Nanobody edits against an RNA pyrophosphohydrolase

Target, RNA pyrophosphohydrolase from Alphaproteobacteria: MIAAADSPPKGYRLGAGVMVVNGAGLAFVAERSDAPGAWQMPQGGLSHGESPEEAAYRELEEETGITSVERLAEVPGWLTYDFPAEVAAGRWKGKWRGQSQRWFLARFTGPEDEIDLGKADAEFRDWRWVDVGIVPDLIIAWKQPLYHTVVQHFLPIIRTVTDSPSAHS

Starting nanobody, numbered sequentially along the chain: QVQLQESGGGLVQSGGSLRLSCAASRNIISGAIMGWYRQAPGNQRELVASIFSRGGISYVDSVKGRFTISRDIAENTVYLQMNSLNPEDTAVYYCKGVLLSSGTATAYWGKGTQVTVSS

Computed backbone of the complex, before any changes:
Amino acid sequence: MIAAADSPPKGYRLGAGVMVVNGAGLAFVAERSDAPGAWQMPQGGLSHGESPEEAAYRELEEETGITSVERLAEVPGWLTYDFPAEVAAGRWKGKWRGQSQRWFLARFTGPEDEIDLGKADAEFRDWRWVDVGIVPDLIIAWKQPLYHTVVQHFLPIIRTVTDSPSAHS
Amino acid sequence: QVQLQESGGGLVQSGGSLRLSCAASRNIISGAIMGWYRQAPGNQRELVASIFSRGGISYVDSVKGRFTISRDIAENTVYLQMNSLNPEDTAVYYCKGVLLSSGTATAYWGKGTQVTVSS
Repeated sequence: MIAAADSPPKGYRLGAGVMVVNGAGLAFVAERSDAPGAWQMPQGGLSHGESPEEAAYRELEEETGITSVERLAEVPGWLTYDFPAEVAAGRWKGKWRGQSQRWFLARFTGPEDEIDLGKADAEFRDWRWVDVGIVPDLIIAWKQPLYHTVVQHFLPIIRTVTDSPSAHS
Repeated sequence: QVQLQESGGGLVQSGGSLRLSCAASRNIISGAIMGWYRQAPGNQRELVASIFSRGGISYVDSVKGRFTISRDIAENTVYLQMNSLNPEDTAVYYCKGVLLSSGTATAYWGKGTQVTVSS
């Protein structure tokens, strides 16, 4: 579990992510191209002048082709985690201690053929719908506390919208 | 139905080593995400190490360099070699398997094995 903060701490790369759920309340996860067998939800860094919510939906479209969503919720505050030392030194050349991210919940409202991971330089190599509660189990170890926090926050909300009474069935 | 059974726990002095085993009742290791978790008294269960279906491995920082996760697909078993143990490693250790199938994912837990590290 990771505590949320009102502002992102200094020295962290700013980003955003999105949990996308379908009408059955299952979460979208995608298999990482750079770590086959590991999965995650769409996420990425903020561009200059971009709000976290703008970044979340831009990254969602870029990585998965998904654009047909209804925004449901947001984790209040910034979720911050450190990179492992070798990730910080290698990929980021010591620039960032870790990431500080805002997280959003959205419901997929489009047809499944909208999902398109792309071909060249694809971030993800496969995708699935899974039970929300299992999502943290699919993630690399050092991100799992972040995912537990996101799931803990969103799972009650997902249950509420999935259990909406049928008016006409 | 998949059952997971841990073994190899026990009492060990600080600085010592233990090797935990997790045997699966069905031949699932090559297609599953396998993980070791631990729970100390009064704490939540926490991930220690994972081995993914294609063989990739990740650790939490507190055990990196001291613990090694591995698997033997032919024996349908996952291992955790624990070296340089300290009293903070005292916990019940659980094996978890996550099997991805068409349209779903299912988690299986072992019953746990006690590891106690004396000062």

All structures and binding effects below came from computation, not measurement.

1. The mutant combined S102R, T104G and A105T in CDR3. Ser102 and Thr104 had grazed target Arg128 and Trp129, respectively, and Ala105 had rested on target Ile134. Following these edits, the binder was predicted to bind more tightly, and all were kept. Thr105 stayed on Ile134, Gly104 had no lasting contact, and Arg102 sat near the similarly charged Arg128. These contacts did not explain the gain.

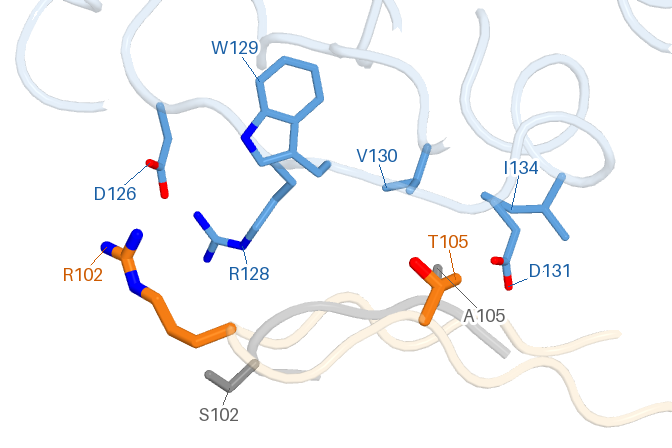
A105T and S102R near target Arg128 and Ile134, with old side chains gray, new ones orange and target residues blue. The close-ups each come from a single predicted structure, whose polar contacts are dashed; the text follows the consensus of the predictions, so the two can differ.

2. Logged I33M (CDR1), R54N and S58M (CDR2), and V98L (CDR3). Ile33 and Val98 had touched target Leu138, Arg54 had formed a salt bridge with target Glu31, and Ser58 had hydrogen-bonded to the target's Ala141 backbone. Predicted affinity: greatly worsened. No reliable pose emerged, and no single edit could be blamed.

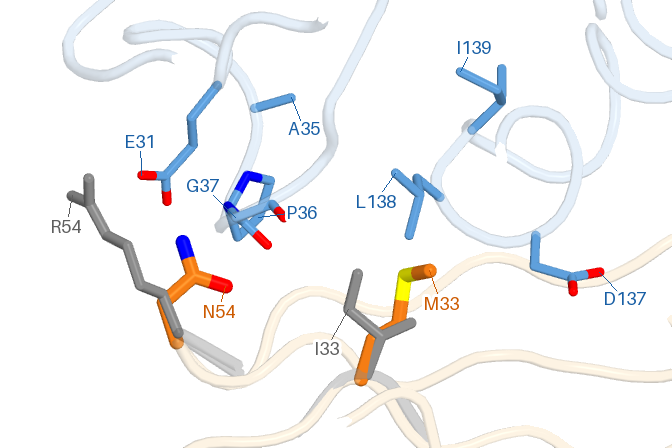
R54N and I33M, overlaid on the earlier pose, near target Glu31 and Leu138.

3. Mutant R102I removed the binder's positive charge beside target Arg128. Computed affinity decreased relative to the best design so far. Ile102 only brushed Arg128. Relieving charge repulsion might have been expected to help, so the contacts left arginine's advantage unexplained.

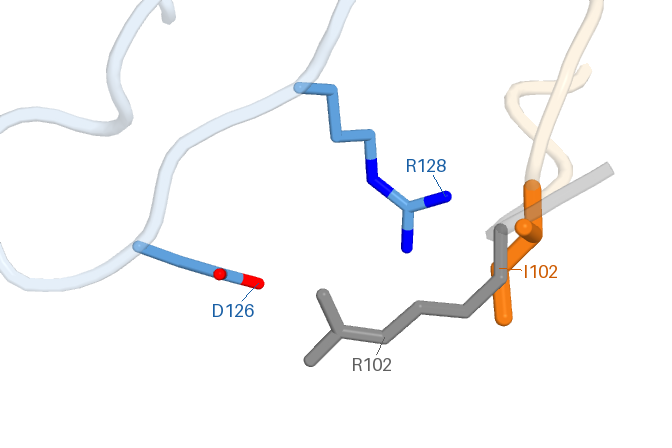
R102I near target Asp126 and Arg128.

4. G103Y replaced a CDR3 glycine that had no persistent target contact. Carrying it, the binder was predicted to be much stronger than the best design so far, and the edit was kept. Tyr103 lay against target Trp129 and Glu112 and hydrogen-bonded to the latter. Binder Phe52, Leu100 and Arg102 also gained contact with target Pro36, Arg128 and Trp127, respectively. The ring probably covered unused surface while its hydroxyl engaged the carboxylate, and losing glycine may have steadied the loop.

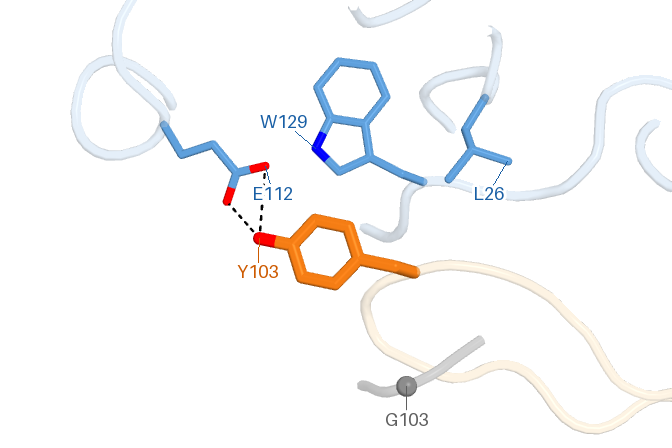
G103Y near target Leu26, Glu112 and Trp129, with the old binder overlaid on the new pose.

5. L100V shortened a CDR3 leucine nestled among target Trp39, Arg128 and Leu138. In the prediction, the binder ended up binding far worse. Val100 still met Trp39 and Leu138 but missed Arg128, and binder Val98 came off Leu138. Valine, which branches closer to the backbone, probably filled this site less completely.

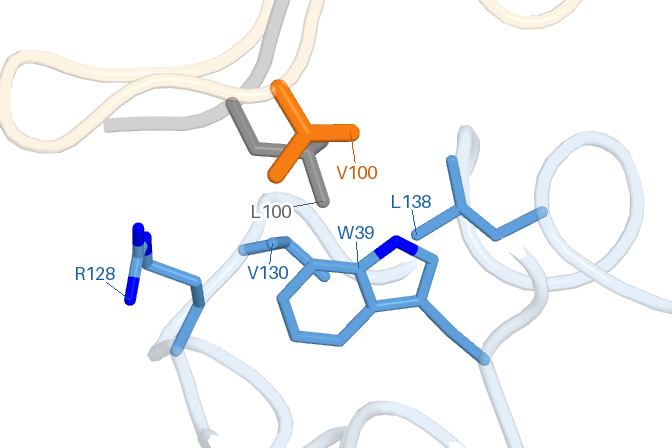
L100V among target Trp39, Arg128, Val130 and Leu138.

6. This mutant carried R54H, I57V, R102Y and T105E. In CDR2, Arg54 had paired with target Glu31, and Ile57 had skimmed target Pro36. Arg102 had formed a salt bridge with target Asp126 and hydrogen bonds with the target backbone at Trp127 and Trp129, while Thr105 had hydrogen-bonded to target Asp131. After these edits, the modelled binder held on far more loosely than the best design so far. It could not be placed with confidence. Lost salt bridges and a new negative charge near Asp131 were plausible causes.

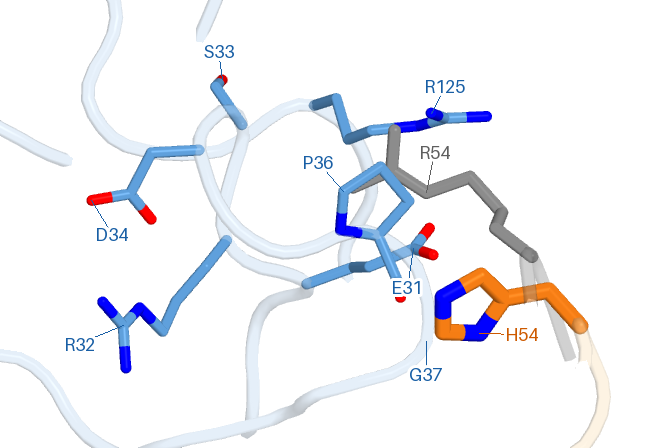
R54H near target Glu31, Pro36 and Arg125.

7. F52M, R54E, G56L and S58V all fell in CDR2. Phe52 had covered target Pro36, Gly37 and Ala38, and Arg54 had paired with target Glu31. Gly56 had grazed Pro36, and Ser58 had engaged target Ile140 and Ala141. Following these edits, the binder was expected to bind much less tightly. Its pose was uncertain. Repulsion between binder Glu54 and Glu31 may have contributed.

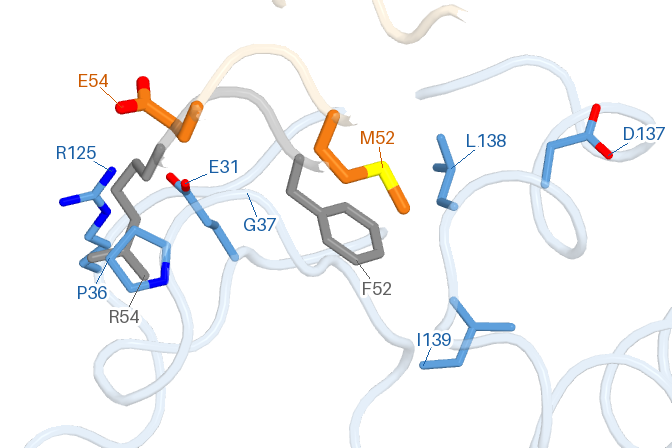
R54E and F52M near target Glu31, Pro36, Gly37 and Ile139.

8. Logged F52D alone, replacing the binder ring that lay over target Pro36, Gly37 and Ala38. Computed affinity: sharply worsened. No dependable pose was found. Aspartate offered little nonpolar surface, and burying its charge against this loop was probably costly.

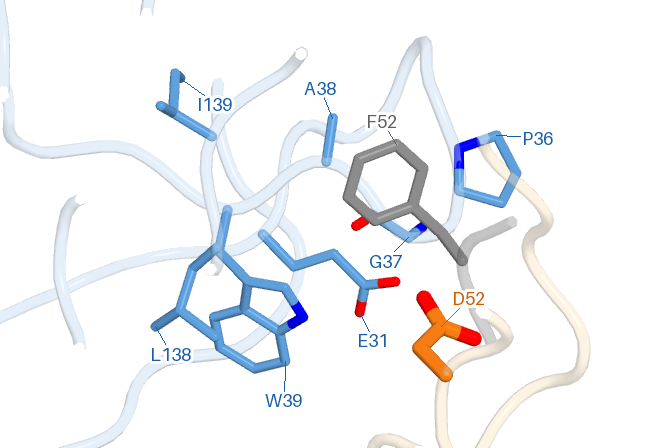
F52D near target Pro36, Gly37, Ala38 and Ile139.

9. Mutant R54D reversed the charge of the binder residue that paired with target Glu31 and leaned on target Arg125. Predicted affinity decreased steeply relative to the best design so far. Asp54 touched only target Pro36 and formed no salt bridge with Arg125. This suggested that attraction to Glu31 mattered more here than repulsion from Arg125.

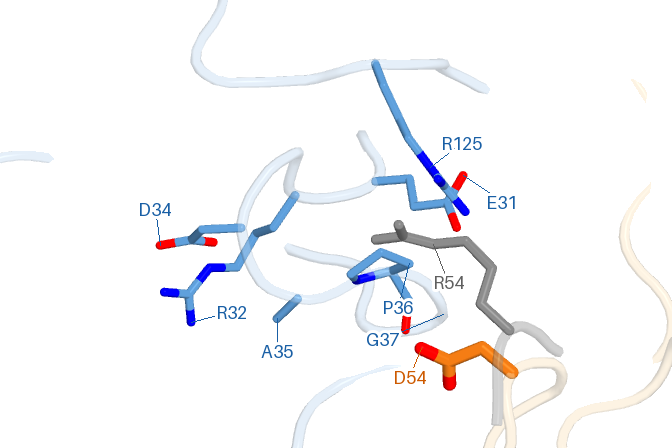
R54D near target Glu31, Pro36 and Arg125.

10. The edits were R54K, G56L, I57T and S101R. Arg54 had paired with target Glu31, Gly56 and Ile57 had brushed target Pro36, and Ser101 had lightly touched target Arg128 and Trp129. Carrying these edits, the binder was predicted to be stronger than the best design so far, and all were kept. Lys54 preserved the salt bridge and lay against target Pro36 and Gly37, while Leu56 reached target Ala35 and Ile140. Thr57 had no stable contact, and Arg101 stayed peripheral. Added nonpolar contact may have helped, although no edit was isolated.

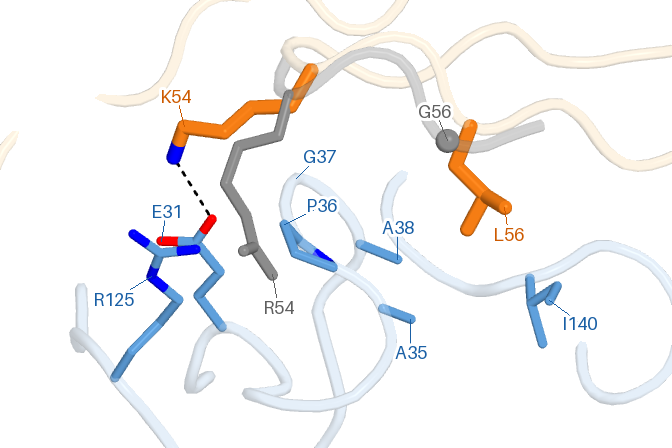
R54K and G56L near target Glu31, Ala35 and Ile140.

11. This mutant combined K54Y, K96H, R102D and T105H. Lys54, Lys96 and Arg102 had formed salt bridges with target Glu31, Asp137 and Asp126, respectively, and Thr105 had hydrogen-bonded to target Asp131. As modelled, the binder ended up binding far worse. Tyr54 hydrogen-bonded to target Arg125, His96 still touched Asp137, His105 retained a bond to Asp131, and Asp102 made only glancing contact. The salt bridges at these positions were gone, a likely cause of the decline.

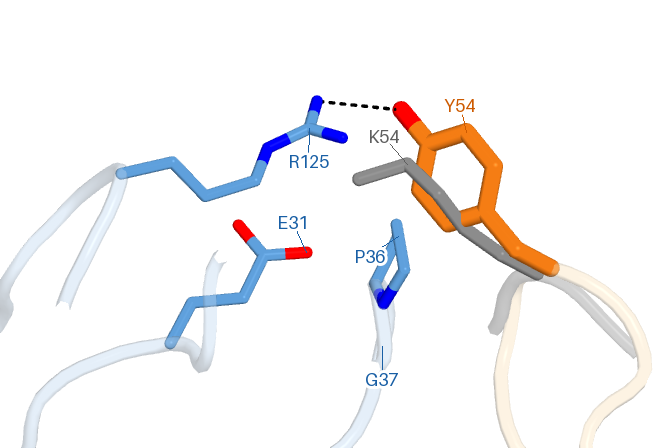
K54Y near target Glu31, Pro36 and Arg125.

12. Next came F52L, K54M and Y103H. Phe52 had spanned target Gly37, Ala38, Ile139 and Ile140, Lys54 had paired with target Glu31, and Tyr103 had engaged target Glu112 and Trp129. After these edits, the binder was predicted to hold on much more loosely than the best design so far. Leu52 missed the isoleucines and Met54 lacked the salt bridge. His103 kept the hydrogen bond and the Trp129 contact but no longer lay against Glu112. Reduced coverage and lost charge probably shared the blame.

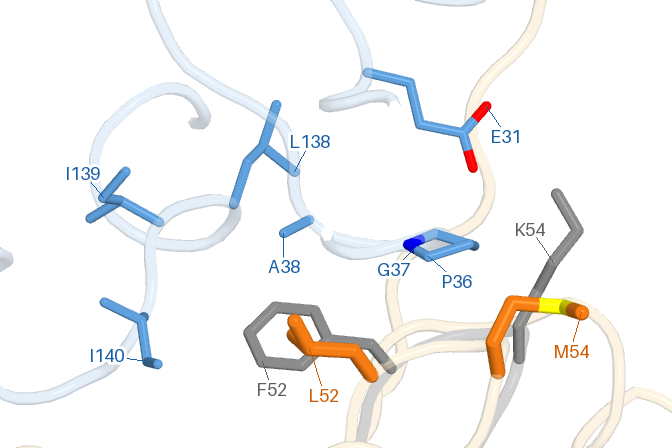
F52L and K54M near target Glu31, Ala38, Ile139 and Ile140.

13. The mutant carried L56T, R102Y and T105I. Leu56 had touched target Ala35 and Ile140, Arg102 had bonded with target Asp126, Trp127 and Trp129, and Thr105 with target Asp131. Following these edits, the binder was expected to bind less tightly. Thr56 traded Ile140 for a hydrogen bond to the target's Pro36 backbone, and Tyr102 merely skimmed target Arg128. Ile105 gained contact with Arg128 and target Leu138 but lost Asp131. The new contacts apparently did not repay those surrendered.

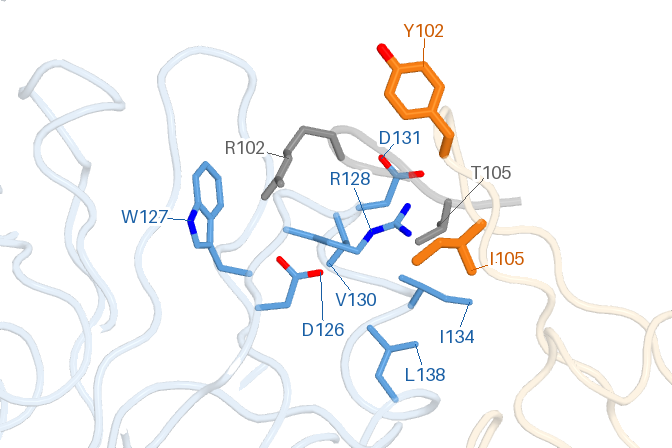
T105I and R102Y near target Asp126, Arg128, Asp131 and Ile134.

14. Logged F52Y, L100I and T105V. Phe52 had covered target Gly37, Ala38, Ile139 and Ile140; Leu100 had sat among target Trp39, Arg128, Val130 and Leu138; and Thr105 had hydrogen-bonded to target Asp131. Predicted affinity: greatly worsened. Tyr52 kept the ring's contacts and added hydrogen bonds to the target backbone at Ile139 and Ala141. However, Ile100 lost Arg128 and Val130, Val105 lost Asp131, and binder Arg102 parted from target Asp126. A poorer CDR3 fit seemed likely, consistent with L100V.

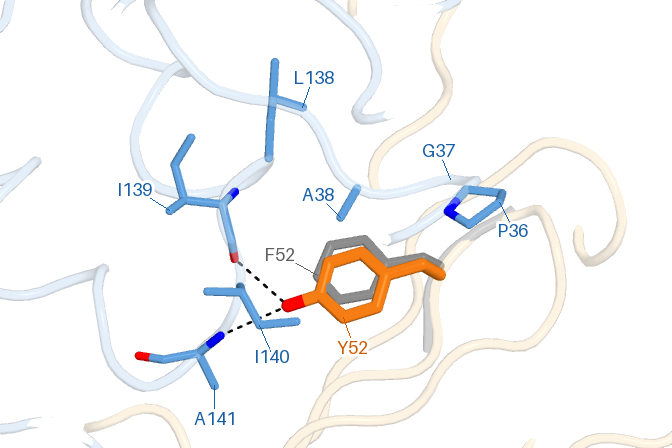
F52Y near target Gly37, Ile139, Ile140 and Ala141.

15. The edits were K54Q, S58I, R101Q and R102K. Lys54 and Arg102 had paired with target Glu31 and Asp126, respectively. Ser58 had hydrogen-bonded to the target's Ala141 backbone, and Arg101 had grazed target Arg128 and Trp129. Computed affinity decreased greatly relative to the best design so far. Gln54 touched only target Pro36, Ile58 met Ala141 without the hydrogen bond, and Gln101 remained marginal. Lys102, though still positive, did not pair with Asp126. The lost polar bonds together probably explained the drop.

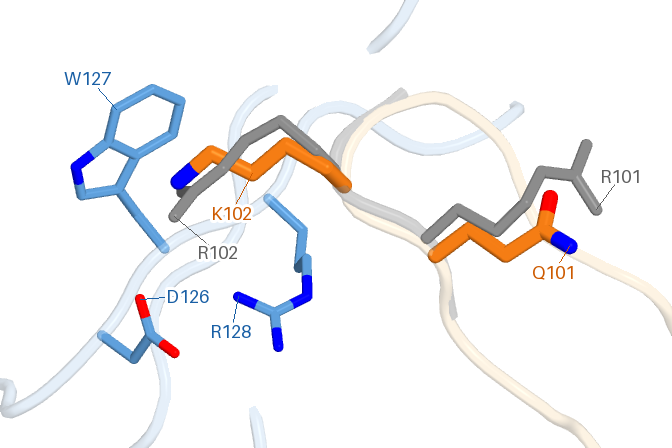
R102K and R101Q near target Asp126, Trp127 and Arg128.

The best design overall was mutant 10, which carried R54K, G56L, I57T, S101R, S102R, G103Y, T104G and A105T. It was predicted to bind far better than the starting nanobody, with a confidently modelled interface.

Final sequence: QVQLQESGGGLVQSGGSLRLSCAASRNIISGAIMGWYRQAPGNQRELVASIFSKGLTSYVDSVKGRFTISRDIAENTVYLQMNSLNPEDTAVYYCKGVLLRRYGTTAYWGKGTQVTVSS

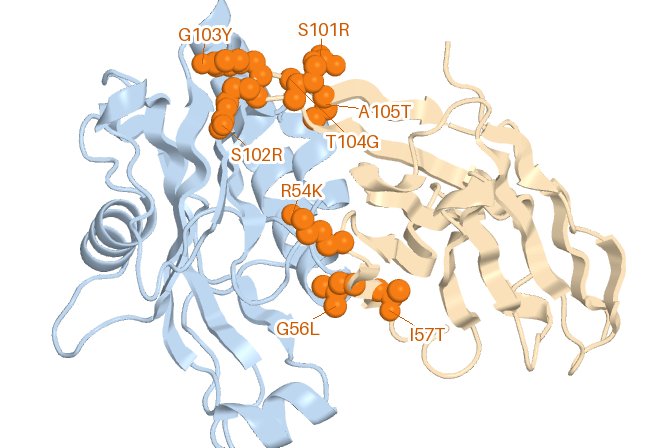
The final complex, with the target pale blue, the binder pale orange and side chains that differ from the start as orange spheres.

In the binder's CDR2, the predictions favored Phe52 over target Gly37, Ala38, Ile139 and Ile140, and lysine or arginine at position 54 facing target Glu31. In CDR3, they favored Leu100 against target Trp39 and Leu138, Arg102 along target Asp126 and Trp127, and Tyr103 on target Glu112 and Trp129. Single edits supported the importance of each of these positions.

Support for the binder's nonpolar Leu56, its small hydrogen-bonding Ser58 and Thr105, and its Lys96 opposite target Asp137 came only from combined edits. Binder framework residues Tyr37, Leu47 and Lys64 also contacted the target but were never varied.

The predictions disfavored aspartate at binder positions 52 and 54, valine at 100 and isoleucine at 102. More broadly, they argued against giving up the positive side chains that met the target's acidic residues, or shrinking those that covered its nonpolar patches.